Reading the interface of a minibinder against PqqD

The binder covers a sheet of strands, adjoining loops and part of a helix on coenzyme PQQ synthesis protein D (PqqD) from Bacillales. It has 71 residues, with an N-terminal loop and three helices. All structures and binding effects here are computed, and none is measured.

Target sequence: MTNVYLAEQQITQSPDSIVSDMNGEKVMFSIASGKYYNLGLIGGRIWELIATPTTARELVEKLLQEYNVSRTACEEQVDAFLRRLHQESLIEVRNLEAHR

Starting binder: MNEFSYGPALLQLARKKALKKRGGSVSSSELYRAREKALEEIAELAEKGEISERMAEMLEKLAEKVYEYLQ

Predicted starting complex, target first:
């Protein structure tokens, strides 16, 4: 329940995505997949935040400061969003503890 | 990010990108046709009411950006 996917791993954007932004709402196209993604407002903000290496724990804390949302709802949404981004190969993941 | 779309034009762009990523080439006419098909799909979604006119505008601008990037 509170186990947010990639909570302690560093996450960054994969390269080669093209974004269109209108008043903070984002739609994105992945060159690699050839798919369009409606990131919306909060998803668009997550996308901005992972332009630099960031953990899911840090994402949740930042979003709680910026949006009026419960921790539980935020964790669930970040979890689902990151799982989908990872499934689509839109993020790169690196373990903070040990990297070989 | 609540929706993913897999329309035929997106599949065409995926195939073109896959060729380009592996060092293949995509002719200008193939790229232009993929752009046109993507714009047609976006227009159809808007006409059906599946996306708003605002979303259609955002997606059309995005398709143009992709076309320019791939040229």
């Amino acid at each position: 329940m509170t186990n947010v996917y990639l909570a302690e791993q560093q996450i960054t954007q994969s390269p080669d995505s093209i974004v269109s932004d209108m008043n903070g709402e984002k739609v994105m196209f992945s060159i690699a997949s050839g798919k369009y993604y409606n990131l919306g407002l909060i998803g668009g903000r997550i996308w901005e935040l992972i332009a630099t290496p960031t953990t899911a724990r840090e994402l949740v804390e930042k979003l709680l400061q910026e949006y009026n949302v419960s921790r539980t709802a935020c964790e669930e949404q970040v979890d689902a969003f990151l799982r989908r981004l990872h499934q689509e190969s839109l993020i790169e993941v690196r373990n903070l503890e040990a990297h070989r | 990010m609540n929706e993913f779309s897999y329309g035929p034009a997106l599949l065409q762009l995926a195939r073109k990108k896959a060729l380009k990523k592996r060092g293949g080439s995509v002719s200008s006419s193939e790229l232009y046709r993929a752009r046109e098909k993507a714009l047609e799909e976006i227009a159809e979604l808007a006409e059906k009411g599946e996306i708003s006119e605002r979303m259609a505008e955002m997606l059309e601008k995005l398709a143009e950006k992709v076309y320019e990037y791939l040229q």

Changes are always to the binder, and each trial is made from and compared with the best design so far.

1. Does the binder bind better with E to K at position 3, a loop residue grazing target Y37? Prediction: No, about the same. The lysine only brushes target N38, so reversing this charge probably matters little. The starting design stays.

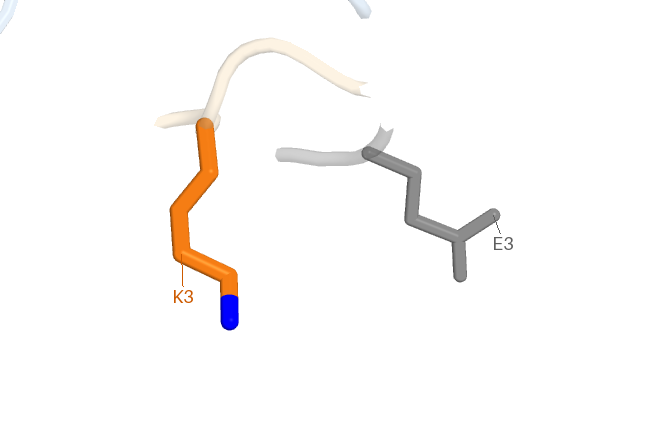
E to K at position 3, with no target residue close enough to draw; close-ups show old side chains gray, new ones orange and target residues blue. Only one of the repeated predictions is pictured each time, with dashes for its possible hydrogen bonds; the text counts only contacts that most of the models share.

2. What is the binding outcome of L to F at position 10 with K to A at position 17? In helix 1, L10 grazes target Y36 and K17 has no steady contact. Prediction: An improvement, and both changes are kept. F10 rests against target Y36, A17 meets target F29, and binder A14 also reaches Y36. Closer packing on these aromatics may help, though neither change can take the credit alone.

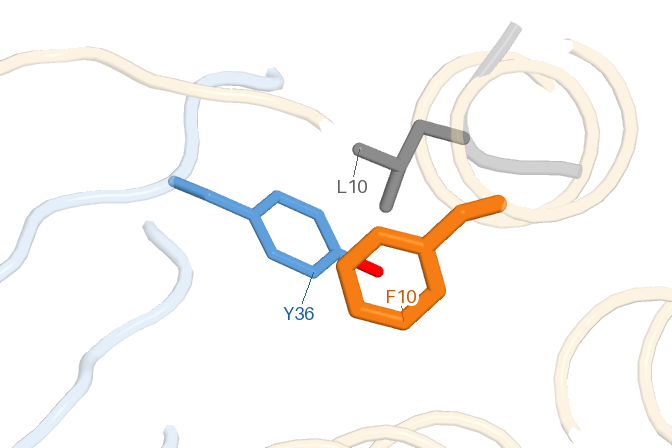
L to F at position 10, beside target Y36.

3. Is the binder less sticky with L to I at position 62? This helix 3 leucine sits against target I18, V19, S20, V27, M28, F29 and Y36. Prediction: Yes, less sticky. Isoleucine loses M28 and F29. It branches closer to the backbone and probably fills this hydrophobic patch less well, so leucine stays.

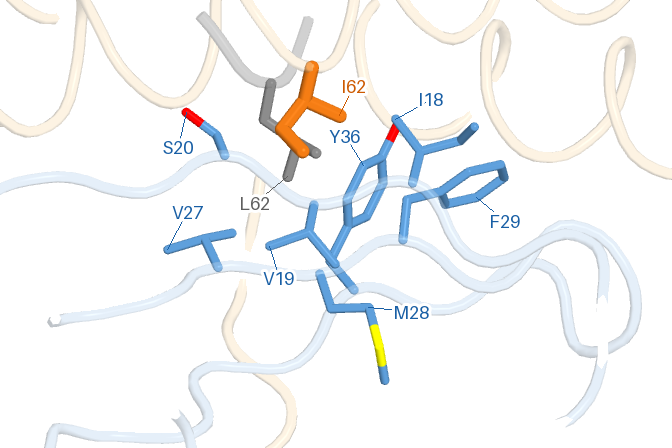
L to I at position 62, among target I18, V27, M28, F29 and Y36.

4. Does affinity go up or down with L to I at position 62 plus Y to E at position 69? Besides the patch under L62, this involves target D16, which hydrogen-bonds to Y69 of helix 3, and I18 and I31, which flank its ring. Prediction: Down, by a lot, and the pair is dropped. I62 retains only target S20, V27 and F29, while E69 holds nothing steadily. Isoleucine alone costs less, suggesting added harm from losing the ring and placing an acid near D16.

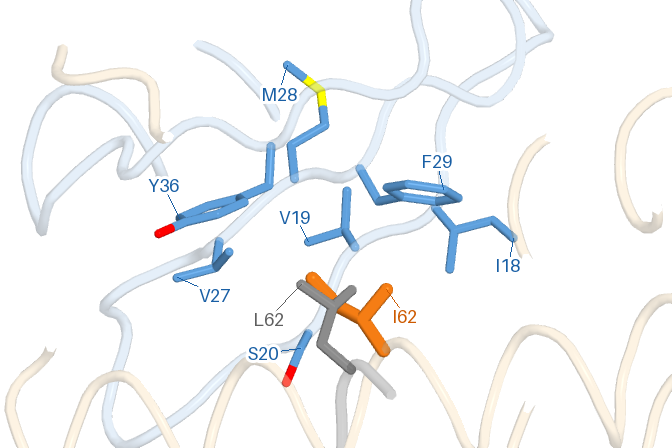
L to I at position 62, one of the paired changes, with target S20, V27, F29 and their neighbors.

5. Does the binder bind better with F to G at position 4? This loop residue lies against target V27, Y37 and N38, with a backbone hydrogen bond to Y36. Prediction: Yes, better, and glycine is carried forward. The backbone bond survives, binder E3 gains a salt bridge to target R84, and binder Y6 and L59 settle against Y36. A smaller, more flexible residue may let the loop seat more comfortably.

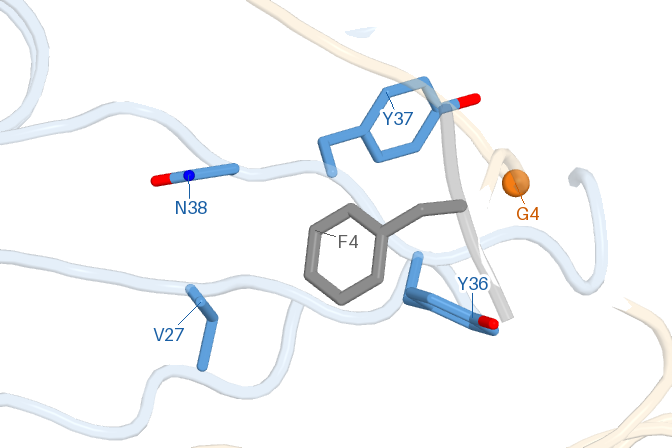
F to G at position 4, near target V27, Y36, Y37 and N38.

6. What happens to binding with S to K at position 5, where the loop lightly touches target Y36? Prediction: A reduction, so serine stays. Lysine finds no steady partner. Repulsion from nearby target K35 is possible, but the contacts do not establish a cause.

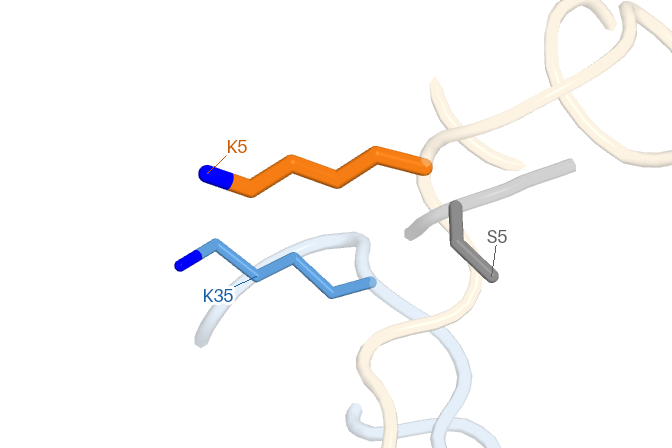
S to K at position 5, near target K35.

7. Is the binder less sticky with M to L at position 1 and L to F at position 59? M1 nestles against target Y37, L39, F81, R84 and L85, while L59 in helix 3 meets Y36. Prediction: Yes, far less sticky, and neither is kept. L1 loses target L39 and L85, and F59 still meets Y36. Shorter reach at position 1, extra bulk at 59, or both could be responsible.

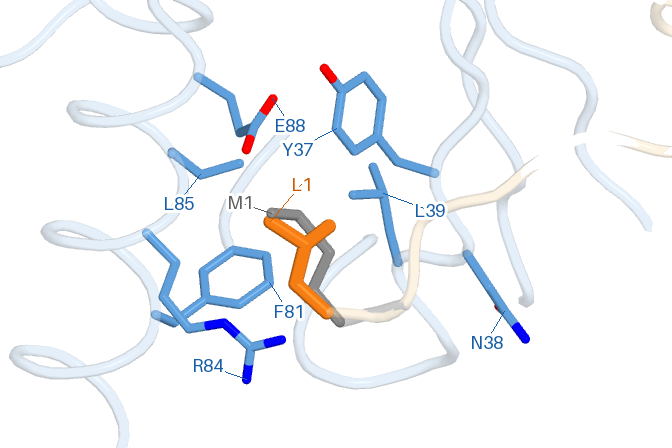
M to L at position 1, with target Y37, L39, F81, R84 and L85.

8. Which way does affinity move with K to L at position 21, a helix 1 residue skimming target A32? Prediction: Down, so lysine stays. Leucine gains a contact with target I31, which does not explain the loss. This edge of the interface may prefer a polar side chain.

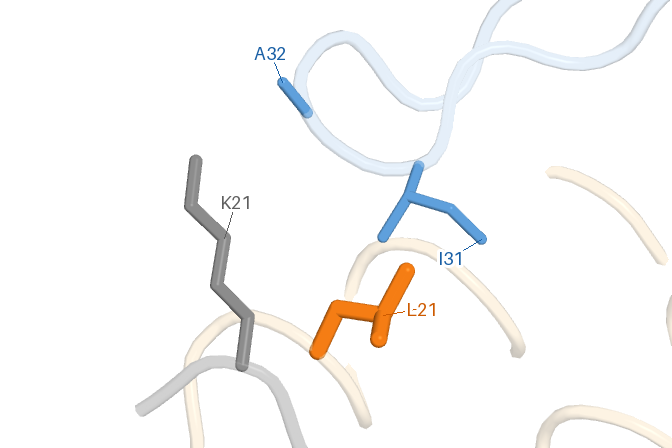
K to L at position 21, beside target I31 and A32.

9. Is binding stronger with A to Q at position 18, a helix 1 residue without a steady target contact? Prediction: No, weaker, and alanine remains. Glutamine hydrogen-bonds to the backbone of target I31 and A32 and leans on I31. These gains leave the result unexplained, although burying a polar group can cost more than its bonds repay.

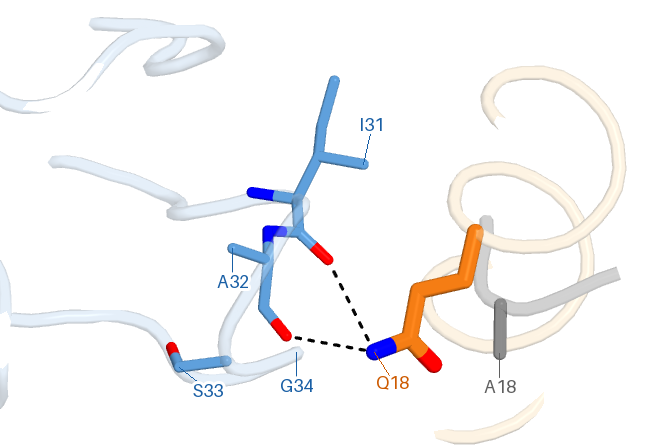
A to Q at position 18, near target I31, A32, S33 and G34.

10. What is the binding outcome of K to L at position 61, where helix 3 grazes target S20 and M22? Prediction: A reduction, and the change is discarded. Leucine only brushes those residues and target D21. It may give up a helpful positive charge near that acid while burying little.

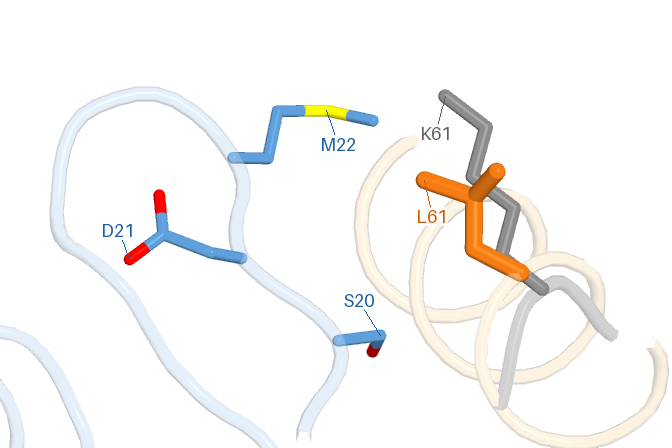
K to L at position 61, near target S20, D21 and M22.

11. Is the binder less sticky with E to Q at position 57 and Y to F at position 69? In helix 3, E57 touches target M22, while Y69 bonds to D16 and lies against I18 and I31. Prediction: Yes, less sticky, so neither is kept. The packing persists at both positions, but phenylalanine lacks the hydroxyl that bonds to D16. That is a plausible cause, though the lost charge at 57 may contribute.

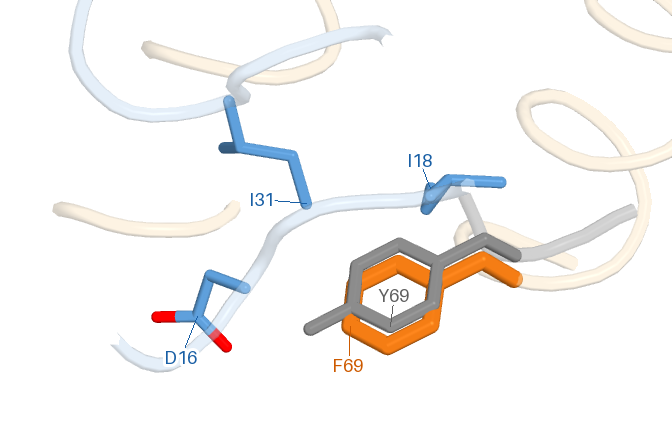
Y to F at position 69, with target D16, I18 and I31.

12. Does affinity rise or fall with K to Y at position 65? This helix 3 lysine hydrogen-bonds to the backbone of target V19 and touches S20. Prediction: It falls sharply, and lysine stays. The complex cannot be modelled with confidence, so new contacts are unknown. A rigid ring may be unable to replace a slender chain reaching the strand's edge.

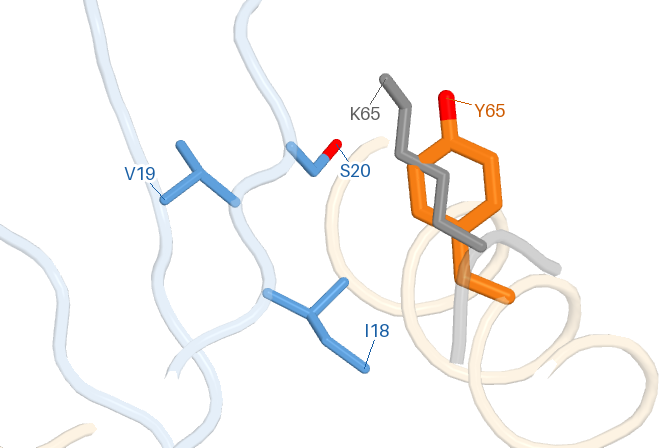
K to Y at position 65, near target I18, V19 and S20.

13. Does the binder bind better with L to M at position 62, over target I18 to S20 and V27 to F29? Prediction: No, much worse, with no reliable modelled arrangement. Leucine stays. Together with the isoleucine result, this suggests that the patch needs leucine's shape as well as its hydrophobicity.

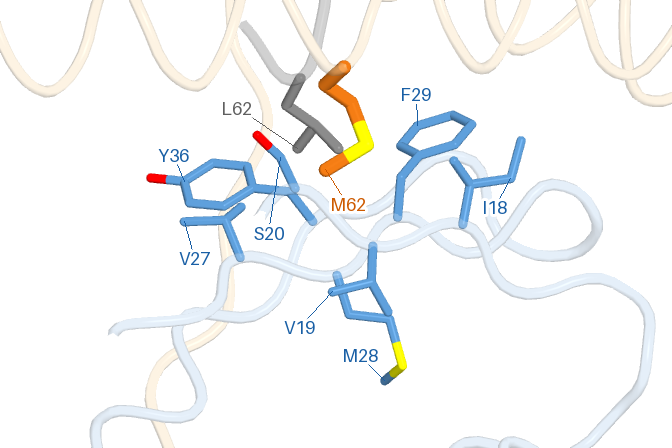
L to M at position 62, with target I18, V19, S20, V27, M28, F29 and Y36.

14. How does binding respond to Y to L at position 6? At the start of helix 1, Y6 touches target Y36 and bonds to it through the backbone. Prediction: A reduction, so the change is dropped. Leucine contacts target F29 and Y36, but the hydrogen bond disappears. A purely hydrophobic side chain may sit poorly at this junction with the loop.

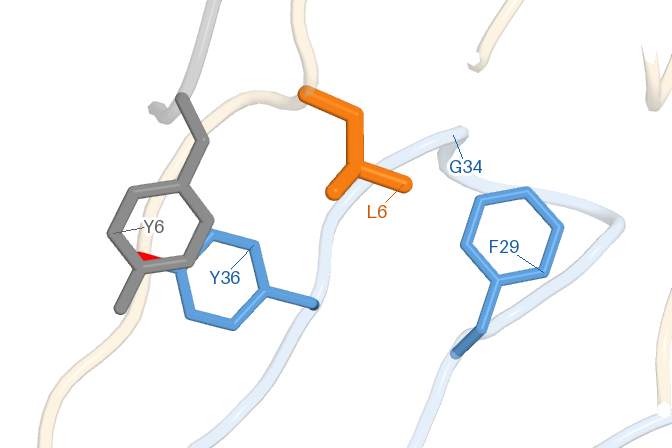
Y to L at position 6, near target F29, G34 and Y36.

15. Is the binder less sticky with F to L at position 10 and R to K at position 35? F10 rests on target F29 and Y36, while R35 in helix 2 has no steady contact. Prediction: No, about equally sticky, and the best design so far stands. L10 loses F29 but keeps Y36 and adds a backbone bond to it, and binder K35 stays clear. Binder A14 and A17 gain contacts with Y36 and F29 respectively, perhaps compensating.

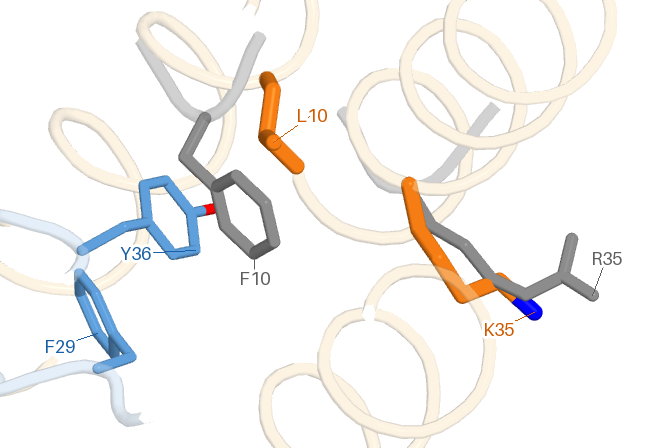
F to L at position 10, paired with R to K at position 35, with target F29 and Y36 drawn.

16. Does affinity go up or down with E to F at position 3 and L to S at position 59? E3 forms salt bridges with target K35 and R84 and touches Y37, but sits near the like-charged E88. L59 meets target Y36. Prediction: Up, and both are carried forward. F3 lies against target Y37, R84 and E88, S59 hydrogen-bonds to Y36, and binder L62 regains Y36. Relieved repulsion, ring packing and the new bond may all help; their shares are unknown.

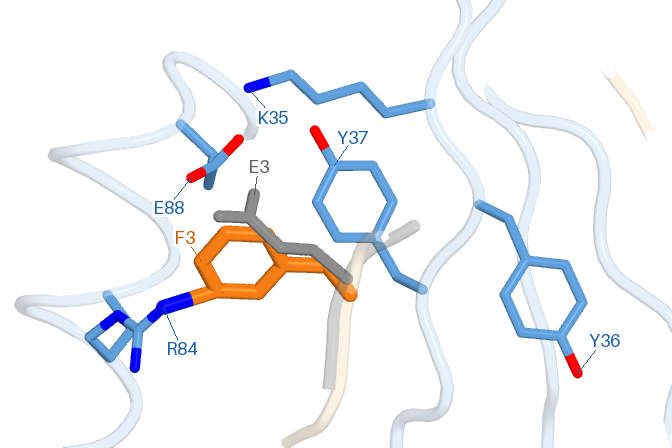
E to F at position 3, among target K35, Y36, Y37, R84 and E88.

17. Does the binder bind better with Y to S at position 6, which rests against target Y36? Prediction: Yes, better, and serine is kept. It still touches Y36, while binder M1 regains target Y37 and F3 trades R84 for K35. Given the loss with leucine, a small polar residue suited to starting a helix may position the loop better.

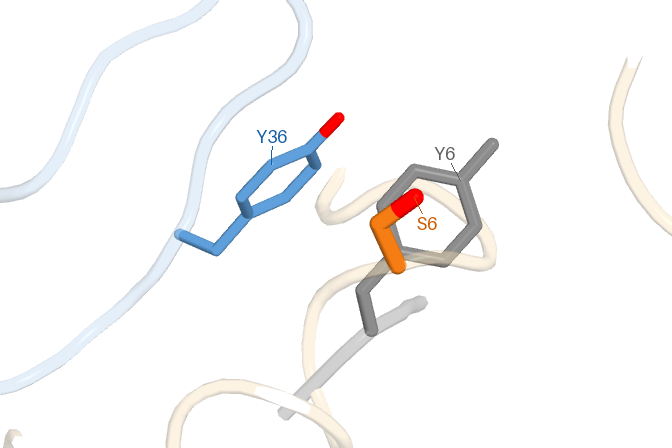
Y to S at position 6, beside target Y36.

The best design overall comes from trial 17 and is predicted to bind far better than the start, with a confidently modelled interface. Its new residues are F3, G4, S6, F10, A17 and S59.

Final binder: MNFGSSGPAFLQLARKAALKKRGGSVSSSELYRAREKALEEIAELAEKGEISERMAEMSEKLAEKVYEYLQ

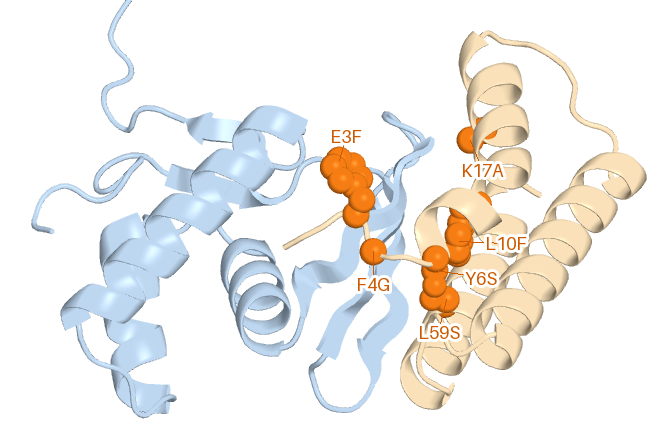
The final complex, with the target pale blue, the binder pale orange and side chains that differ from the start as orange spheres.

The predictions favor keeping helix 3 closely matched to the target's strands: leucine at 62 on the hydrophobic patch, lysine at 65 for the backbone of target V19, and tyrosine at 69 for target D16, I18 and I31. Binder R54 and M58 extend this face to target M22 and E25, though neither is varied.

At the N-terminus, the favored design has methionine at 1 reaching target L39, F81 and L85, glycine at 4 and serine at 6. It also has phenylalanine at 3 against target Y37 and serine at 59 bonding to Y36, supported only as a pair. Position 10 appears to accept phenylalanine or leucine on Y36, alongside alanine at 17.

The predictions argue against isoleucine or methionine at 62, tyrosine at 65, lysine at 5, glutamine at 18, and leucine at 6, 21 or 61. They favor a comfortable fit over extra contacts at the rim.